# Design review: a minibinder for glutathione S-transferase U20

The target was glutathione S-transferase U20 from Arabidopsis thaliana.

Target sequence: MANLPILLDYWPSMFGMRARVALREKGVEFEYREEDFSNKSPLLLQSNPIHKKIPVLVHNGKPVCESLNVVQYVDEAWPEKNPFFPSDPYGRAQARFWADFVDKKFTDAQFKVWGKKGEEQEAGKKEFIEAVKILESELGDKPYFGGDSFGYVDISLITFSSWFQAYEKFGNFSIESESPKLIAWAKRCMEKESVSKSLPDSEKIVAYAAEYRKNNL

Starting binder: SAAELLRRERESVSRALKDPDLSPDLRRYGEAALEFYADIEKNGMSPEDQEFMMHLFFAFFRHVREERRR

Structure prediction before any mutation:
Amino acid sequence: MANLPILLDYWPSMFGMRARVALREKGVEFEYREEDFSNKSPLLLQSNPIHKKIPVLVHNGKPVCESLNVVQYVDEAWPEKNPFFPSDPYGRAQARFWADFVDKKFTDAQFKVWGKKGEEQEAGKKEFIEAVKILESELGDKPYFGGDSFGYVDISLITFSSWFQAYEKFGNFSIESESPKLIAWAKRCMEKESVSKSLPDSEKIVAYAAEYRKNNL
Amino acid sequence: SAAELLRRERESVSRALKDPDLSPDLRRYGEAALEFYADIEKNGMSPEDQEFMMHLFFAFFRHVREERRR
Repeated sequence: MANLPILLDYWPSMFGMRARVALREKGVEFEYREEDFSNKSPLLLQSNPIHKKIPVLVHNGKPVCESLNVVQYVDEAWPEKNPFFPSDPYGRAQARFWADFVDKKFTDAQFKVWGKKGEEQEAGKKEFIEAVKILESELGDKPYFGGDSFGYVDISLITFSSWFQAYEKFGNFSIESESPKLIAWAKRCMEKESVSKSLPDSEKIVAYAAEYRKNNL
Repeated sequence: SAAELLRRERESVSRALKDPDLSPDLRRYGEAALEFYADIEKNGMSPEDQEFMMHLFFAFFRHVREERRR
């Protein structure tokens, strides 16, 4: 009877994948709506500025925008299982700090690795490897960034693993050589159904990135 | 830089819209893309905006190329 939450999304978006993982971690049934840049009703053709980009979670007719805001909303709206944050204020602050690190450092560097060439790509590759090593250090010996439980920081980062093969192929390096614990972590996260069902096949991502490079580099 | 990327994509889309042979649907799409670029320039560019901008640009020009082959 109640209307399902609606997720406005685009399949290769690392930020859209965060919303998919969050909803599935909570066992929330939702209607997935893929942005189709090829027809008359794309998100960008809507007059409502809030719906200009993905992901957007429409819950009870109200839109929630920005992927990490969506993840926090999902945690609060369905609080009964799999909390994404520790209960203490310091732990919550640390989770937000590291998710912000991913957005500010990891996101920009990864685009330079696969989407650029020459000196810009090499600079991005160095930045990417530095960011990965910092994240691996924060992971330490924990199974997840959330400690014993898959949490907010894990959600913020795991979606990039769908692109790891593209980074390695076009950046000509091995992430596992640089950060073996982070790769082990990514494999551990993929054992979760919420993650494996939310991330597209890496070979599809590689093909997408290759087409982008062919037409833009 | 992200600002440089925004400038280049905005210019490329603007240039493509000068083609009188674009279908009305694709023209409308390109115009919506320009609105998005203007909005993030005004309100600031987040990491999510940067990723979406890249996907938007890619999709638009994929459709332009497909239309021209017909």

All structures and effects on binding described here were predicted by computer, and none was measured in a laboratory.

## Trial 1

The starting binder was the first reference, the design to beat. Met54→Trp, His55→Lys and Phe58→Tyr altered its helix 3. Met54 had rested against target Phe111, Trp114 and Tyr212, His55 against target Tyr10, Pro12 and Tyr208, and Phe58 against target Tyr208, Glu211 and Tyr212.

Following these mutations, the target was predicted to be bound far worse. The binder could not be placed reliably. Extra bulk or a charge may have suited these largely aromatic surroundings poorly.

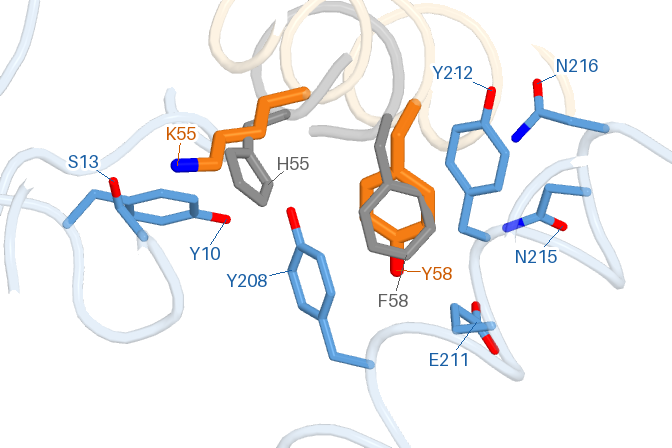
His55→Lys and Phe58→Tyr, with old side chains gray, new ones orange, and target residues including Tyr10, Tyr208 and Tyr212 blue. The close-ups each come from a single predicted structure, whose polar contacts are dashed; a bond that most other predictions lack is treated as absent in the text.

## Trial 2

Helix 3 received Pro47→Ala, Glu51→Asp and Phe61→Gln. Pro47 had touched target Asp103 and Thr107. Glu51 had lain against target Phe15 and hydrogen-bonded to Ser13 and the Met14 backbone, while binder Phe61 had no consistent partner.

Predicted binding improved, and this design became the reference. Ala47 kept the same neighbors, Asp51 retained only target Phe15, and Gln61 hydrogen-bonded to target Asn216. Replacing an unengaged aromatic ring with a polar partner may have helped, though no mutation was tested alone.

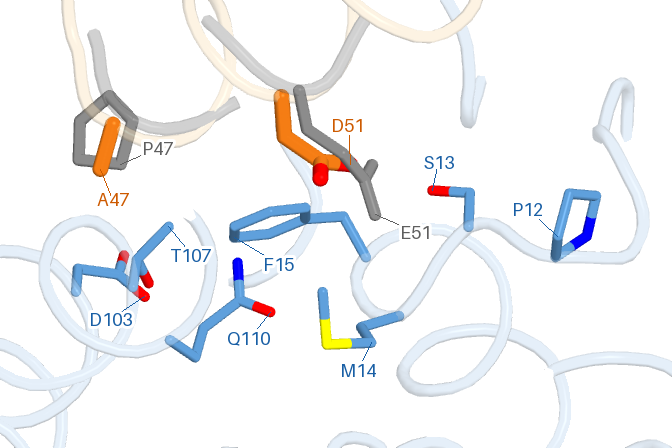
Glu51→Asp and Pro47→Ala, with target Ser13, Phe15, Asp103 and Thr107.

## Trial 3

Glu35→Tyr and Asp39→Tyr in helix 2 accompanied Gln50→His in helix 3. Glu35 had formed a salt bridge with target Lys52, Asp39 had grazed target Ile50, and Gln50 had hydrogen-bonded to target Asp108.

Carrying these mutations, the binder was expected to attach less firmly, so the reference stayed. Both tyrosines lay against target Ile50, and His50 met target Phe111, which binder Met54 no longer touched. The new packing apparently did not repay the lost contacts.

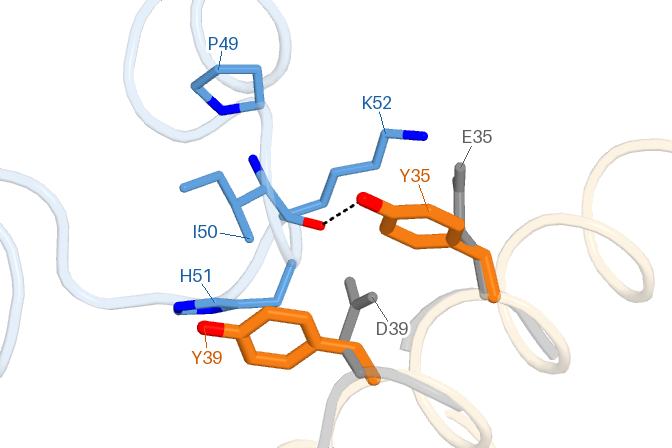
Glu35→Tyr and Asp39→Tyr, with target Ile50, His51 and Lys52.

## Trial 4

Asp49→Arg, His55→Ile and Leu56→Ala all fell in helix 3. Asp49 had paired with target Lys53, His55 had hydrogen-bonded to target Tyr208 amid aromatic rings, and Leu56 had touched target Phe37.

The computed consequence for complex formation was a large loss, and the mutations were dropped. No dependable arrangement emerged. Arginine may have repelled target Lys53, while alanine offered Phe37 less nonpolar surface.

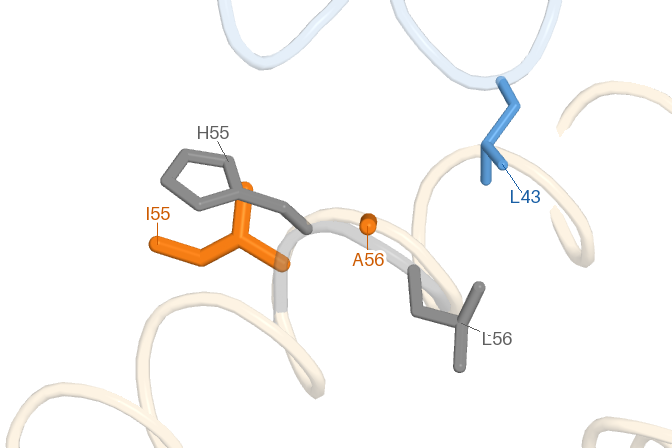
His55→Ile and Leu56→Ala, with target Leu43 and the old binder overlaid on the new pose.

## Trial 5

Helix 3 took Gln50→Leu, Met54→Asp and His63→Trp. Gln50 had bonded to target Asp108, Met54 had nestled among target Phe111, Trp114 and Tyr212, and His63 had brushed target Asp36 and Ser38.

After these changes, the target was modelled as far more poorly bound than by the reference. The binding geometry was uncertain, but burying aspartate among aromatic rings would plausibly strip water from its charge without compensation.

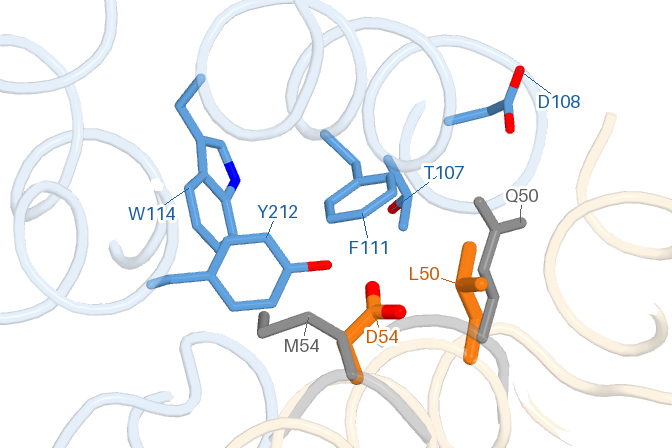
Met54→Asp and Gln50→Leu, with target Asp108, Phe111, Trp114 and Tyr212.

## Trial 6

Ser46→Thr, in the loop before helix 3, joined Asp51→Glu and Met54→Phe. Ser46 had skimmed target Lys53, Asp51 had touched target Phe15, and Met54 had occupied the target's aromatic cluster.

Predicted binding was severely compromised, and the reference stood. Glu51 regained its original hydrogen bonds, and Phe54 reached target Tyr208 but left Phe111. Binder Gln50 and Arg65 lost their bonds to target Asp108 and Asn215. Enlarging side chains a turn apart may have shifted the helix; the restored bonds were evidently not enough.

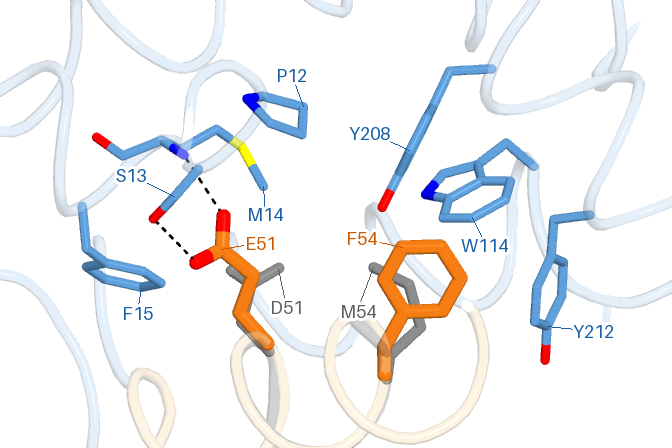
Asp51→Glu and Met54→Phe, with target Ser13, Met14, Trp114 and Tyr208.

## Trial 7

Asp25→Thr in helix 2 came with Glu48→Thr and Met54→Ile in helix 3. Asp25 had only grazed target Ser38 and Asn39. Glu48 had hydrogen-bonded to the side chain and backbone of target Ser67, and Met54 had lain in the aromatic cluster.

This binder was predicted to attach far less firmly and was set aside. Its position could not be trusted. Threonine may have been too short to reach target Ser67, and all the new side chains branch near the backbone, which can strain helices.

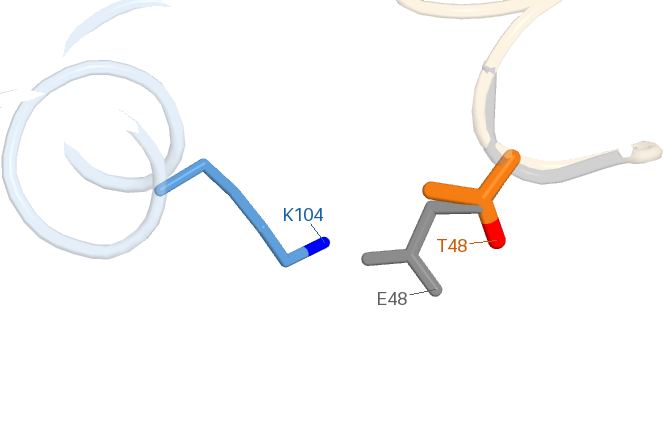
Glu48→Thr, with target Lys104 and the old binder overlaid on the new pose.

## Trial 8

Ala32→Gly in helix 2 was combined with Glu48→Asp and Phe52→Tyr in helix 3. Ala32 had lacked a lasting contact, Glu48 had held target Ser67, and Phe52 had leaned on target Phe37, Lys53 and Ile54.

The modelled effect on complex formation was negligible, so the reference was kept. Asp48 preserved the Ser67 bonds, suggesting that a shorter carboxylate sufficed. Tyr52 kept the ring's packing and bonded to target Lys40 and the Lys52 backbone, perhaps offset by bonds lost at binder Gln50 and Arg65.

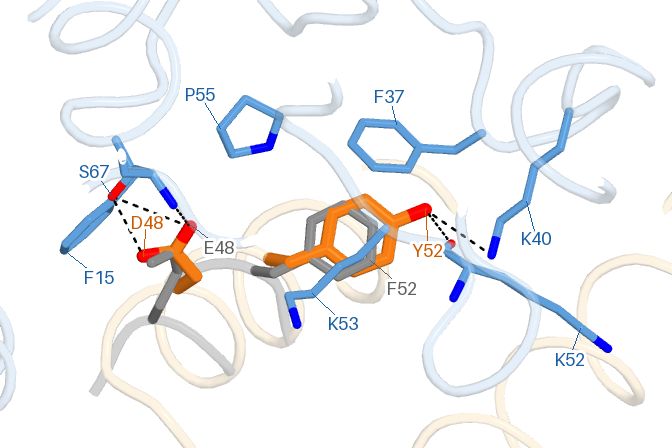
Glu48→Asp and Phe52→Tyr, with target Phe37, Lys40, Lys52 and Ser67.

## Trial 9

Phe52→Arg, Leu56→Val and Phe58→Lys changed helix 3. Phe52 and Leu56 had shared target Phe37, and Phe58 had covered target Tyr208, Glu211 and Tyr212.

Following these mutations, the target was expected to be bound far worse than by the reference. No credible complex was obtained. Exchanging rings for flexible, charged side chains probably removed important nonpolar packing, and Arg52 may have been repelled by target Lys53.

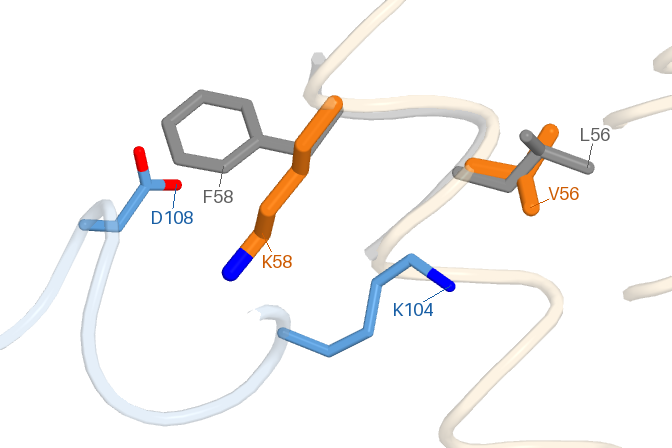
Phe58→Lys and Leu56→Val, with target Lys104 and Asp108 and the old binder overlaid on the new pose.

## Trial 10

Asp25→Ala and Arg28→Glu in helix 2 accompanied Ala47→Asn at the start of helix 3. Asp25 and Arg28 had made little or no contact, whereas Ala47 had touched target Asp103 and Thr107.

Computed binding was compromised, and the mutations were discarded. Asn47 bonded to the backbone of target Asp103, while Ala25 and Glu28 met target Lys40 and Pro42, respectively. Binder Tyr29 left target Phe37 for Leu45, suggesting that helix 2 had slid into a less favorable position.

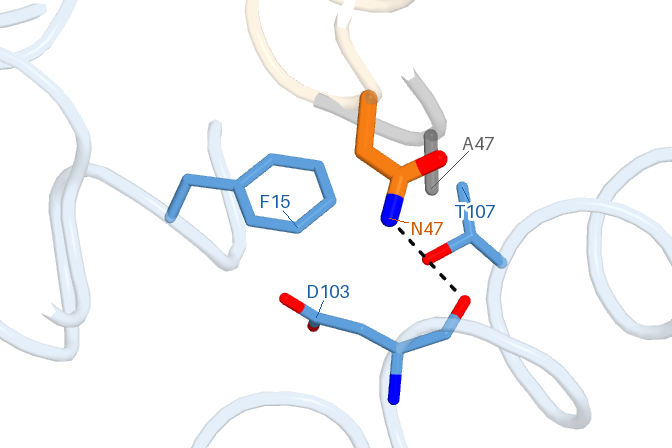
Ala47→Asn, with target Phe15, Asp103 and Thr107.

## Trial 11

Leu5→Gln in helix 1 joined Glu48→Asp and His55→Leu in helix 3. Leu5 had touched target Phe111, and Glu48 had bonded to target Ser67. His55 had contacted target Tyr10, Pro12 and Trp163 and hydrogen-bonded to Tyr208.

Carrying these mutations, the binder was predicted to attach more firmly, and it became the reference. Gln5 kept target Phe111 and added a hydrogen bond to Lys116. Asp48 still held target Ser67, and Leu55 sat against target Tyr10 and Tyr208. Binder Ser46 and Asp51 gained bonds to target Glu66 and Ser13, respectively. Since Asp48 had appeared in a neutral trial, Gln5 or the nonpolar Leu55 seemed likelier contributors, although neither was isolated.

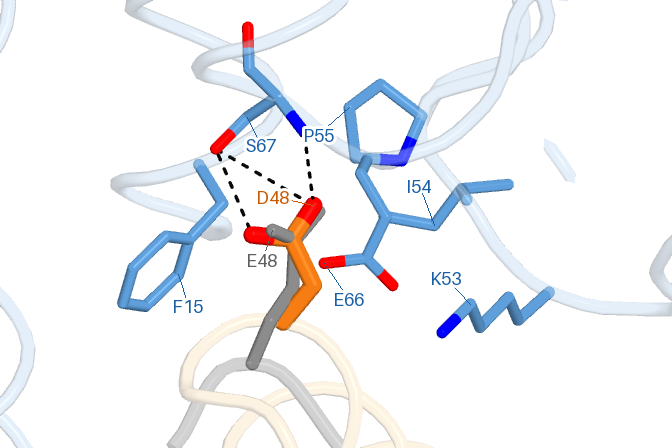
Glu48→Asp, with target Phe15, Glu66 and Ser67.

## Trial 12

Phe36→Trp in helix 2 came with Ala47→Thr and Leu55→Val in helix 3. Phe36 had lain along target Lys53, Ala47 against target Phe15, Asp103 and Thr107, and Leu55 against target Tyr10 and Tyr208.

The predicted result for complex formation was a large loss, leaving the reference in place. Without a reliable structure, contacts could not explain it. Crowding at binder positions 36 and 47, or valine's shorter reach, were possibilities.

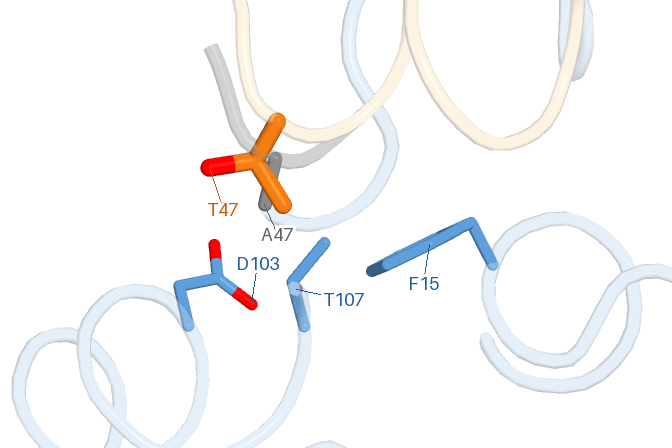
Ala47→Thr, with target Phe15, Asp103 and Thr107.

## Trial 13

Arg8→Lys, Tyr29→Phe and Glu66→Ala fell in binder helices 1, 2 and 3, respectively. Arg8 had sat near the like-charged target Lys116, Tyr29 had touched target Phe37 and Leu44, and binder Glu66 had no regular partner.

With these changes, the target was predicted to be bound slightly better, making this the reference. Lys8 and Phe29 kept the same neighbors, and Ala66 remained unengaged. The contacts did not account for the small gain.

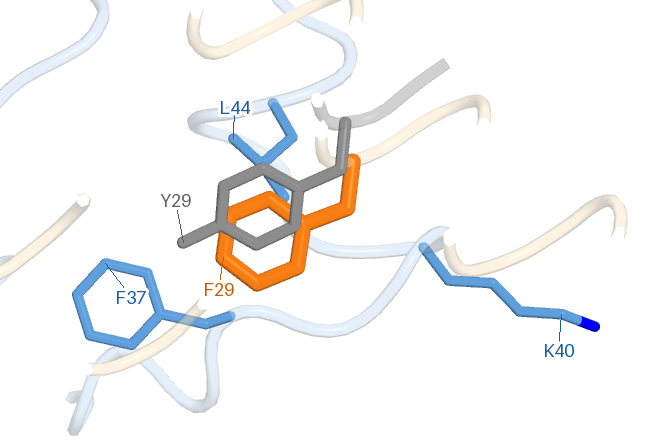
Tyr29→Phe, with target Phe37, Lys40 and Leu44.

## Trial 14

Asp25→Lys in helix 2 joined Gln50→Arg and Met54→Phe in helix 3. Asp25 had hydrogen-bonded to target Asn39, Gln50 had touched target Thr107, and Met54 had contacted target Phe111, Trp114 and Tyr212.

Modelled binding was essentially untouched, and the reference remained. Lys25 moved to target Ser38, and Arg50 kept Thr107. Phe54 retained methionine's partners and added target Trp163 and Tyr208. Phenylalanine thus seemed tolerable here, suggesting that trial 6 had suffered from its other mutations or their combination with it.

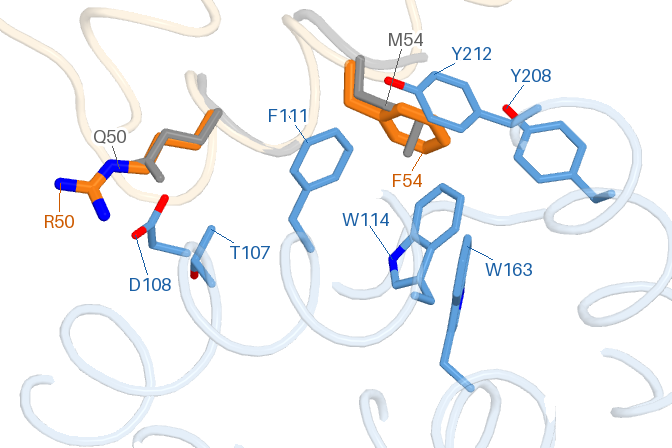
Met54→Phe and Gln50→Arg, with target Thr107, Phe111, Trp114 and Trp163.

## Trial 15

Gln5→Leu in helix 1 accompanied Asp51→His and Phe57→Leu in helix 3. Gln5 had hydrogen-bonded to target Lys116 and Tyr212, Asp51 had bonded to target Ser13 beside Phe15, and Phe57 had brushed target Asn216.

The binder was expected to attach far less firmly, and the mutations were not kept. Leu5 and His51 lacked those hydrogen bonds, though His51 pressed against target Ser13, Met14 and Phe15. Leu57 stayed peripheral. Lost polar contacts or excess bulk at binder position 51 may have been responsible.

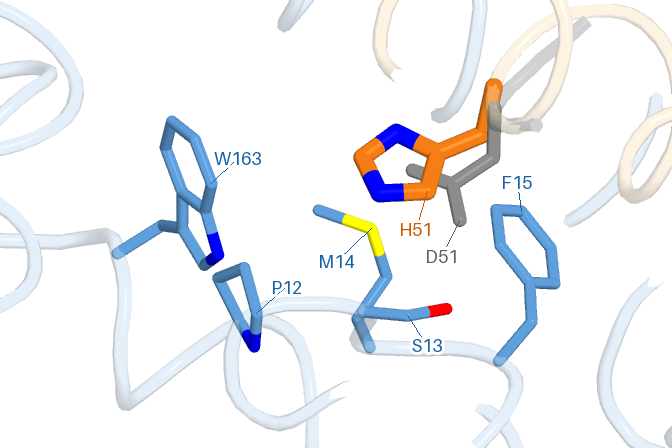
Asp51→His, with target Ser13, Met14 and Phe15.

## The final design

The best design came from trial 13 and was predicted to bind far better than the start. It carried Leu5→Gln, Arg8→Lys, Tyr29→Phe, Pro47→Ala, Glu48→Asp, Glu51→Asp, His55→Leu, Phe61→Gln and Glu66→Ala.

Final binder: SAAEQLRKERESVSRALKDPDLSPDLRRFGEAALEFYADIEKNGMSADDQDFMMLLFFAFQRHVRAERRR

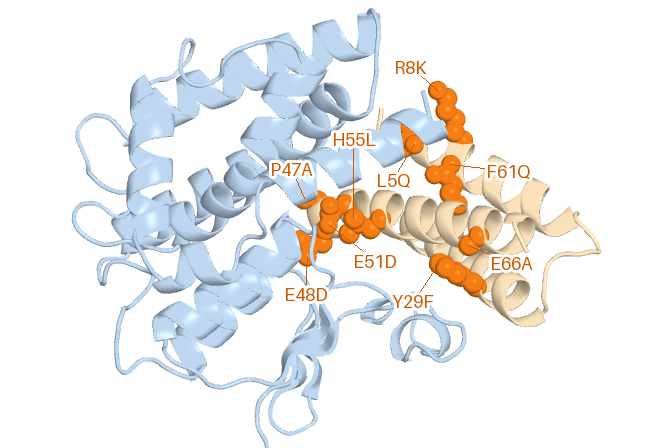
The final complex, with the target pale blue, the binder pale orange, and side chains differing from the start as orange spheres.

## What the target wants from a binder

Because mutations came in groups, preferences at single positions remained inferences. The predictions favored an interface carried by helix 3, with nonpolar side chains facing the target's aromatic patches. Binder Phe52 (or tyrosine) and Leu56, helped by Phe29, covered target Phe37. Methionine, or in one setting phenylalanine, at binder position 54 fitted target Phe111, Trp114 and Tyr212, while binder Leu55 and Phe58 met target Tyr208.

Near the start of that helix, the predictions favored compact residues: Ala47, a carboxylate at 48 for target Ser67, and Asp51 beside target Ser13. Around the edge, they favored designs with Gln5 and Gln61 bonding to target Lys116 and Asn216, and Glu35 and Asp49 pairing with target Lys52 and Lys53.

They disfavored designs with charges at binder positions 52, 54, 55 or 58, larger residues at 47 or 51, or β-branched side chains (threonine, valine or isoleucine) on the binding face of helix 3.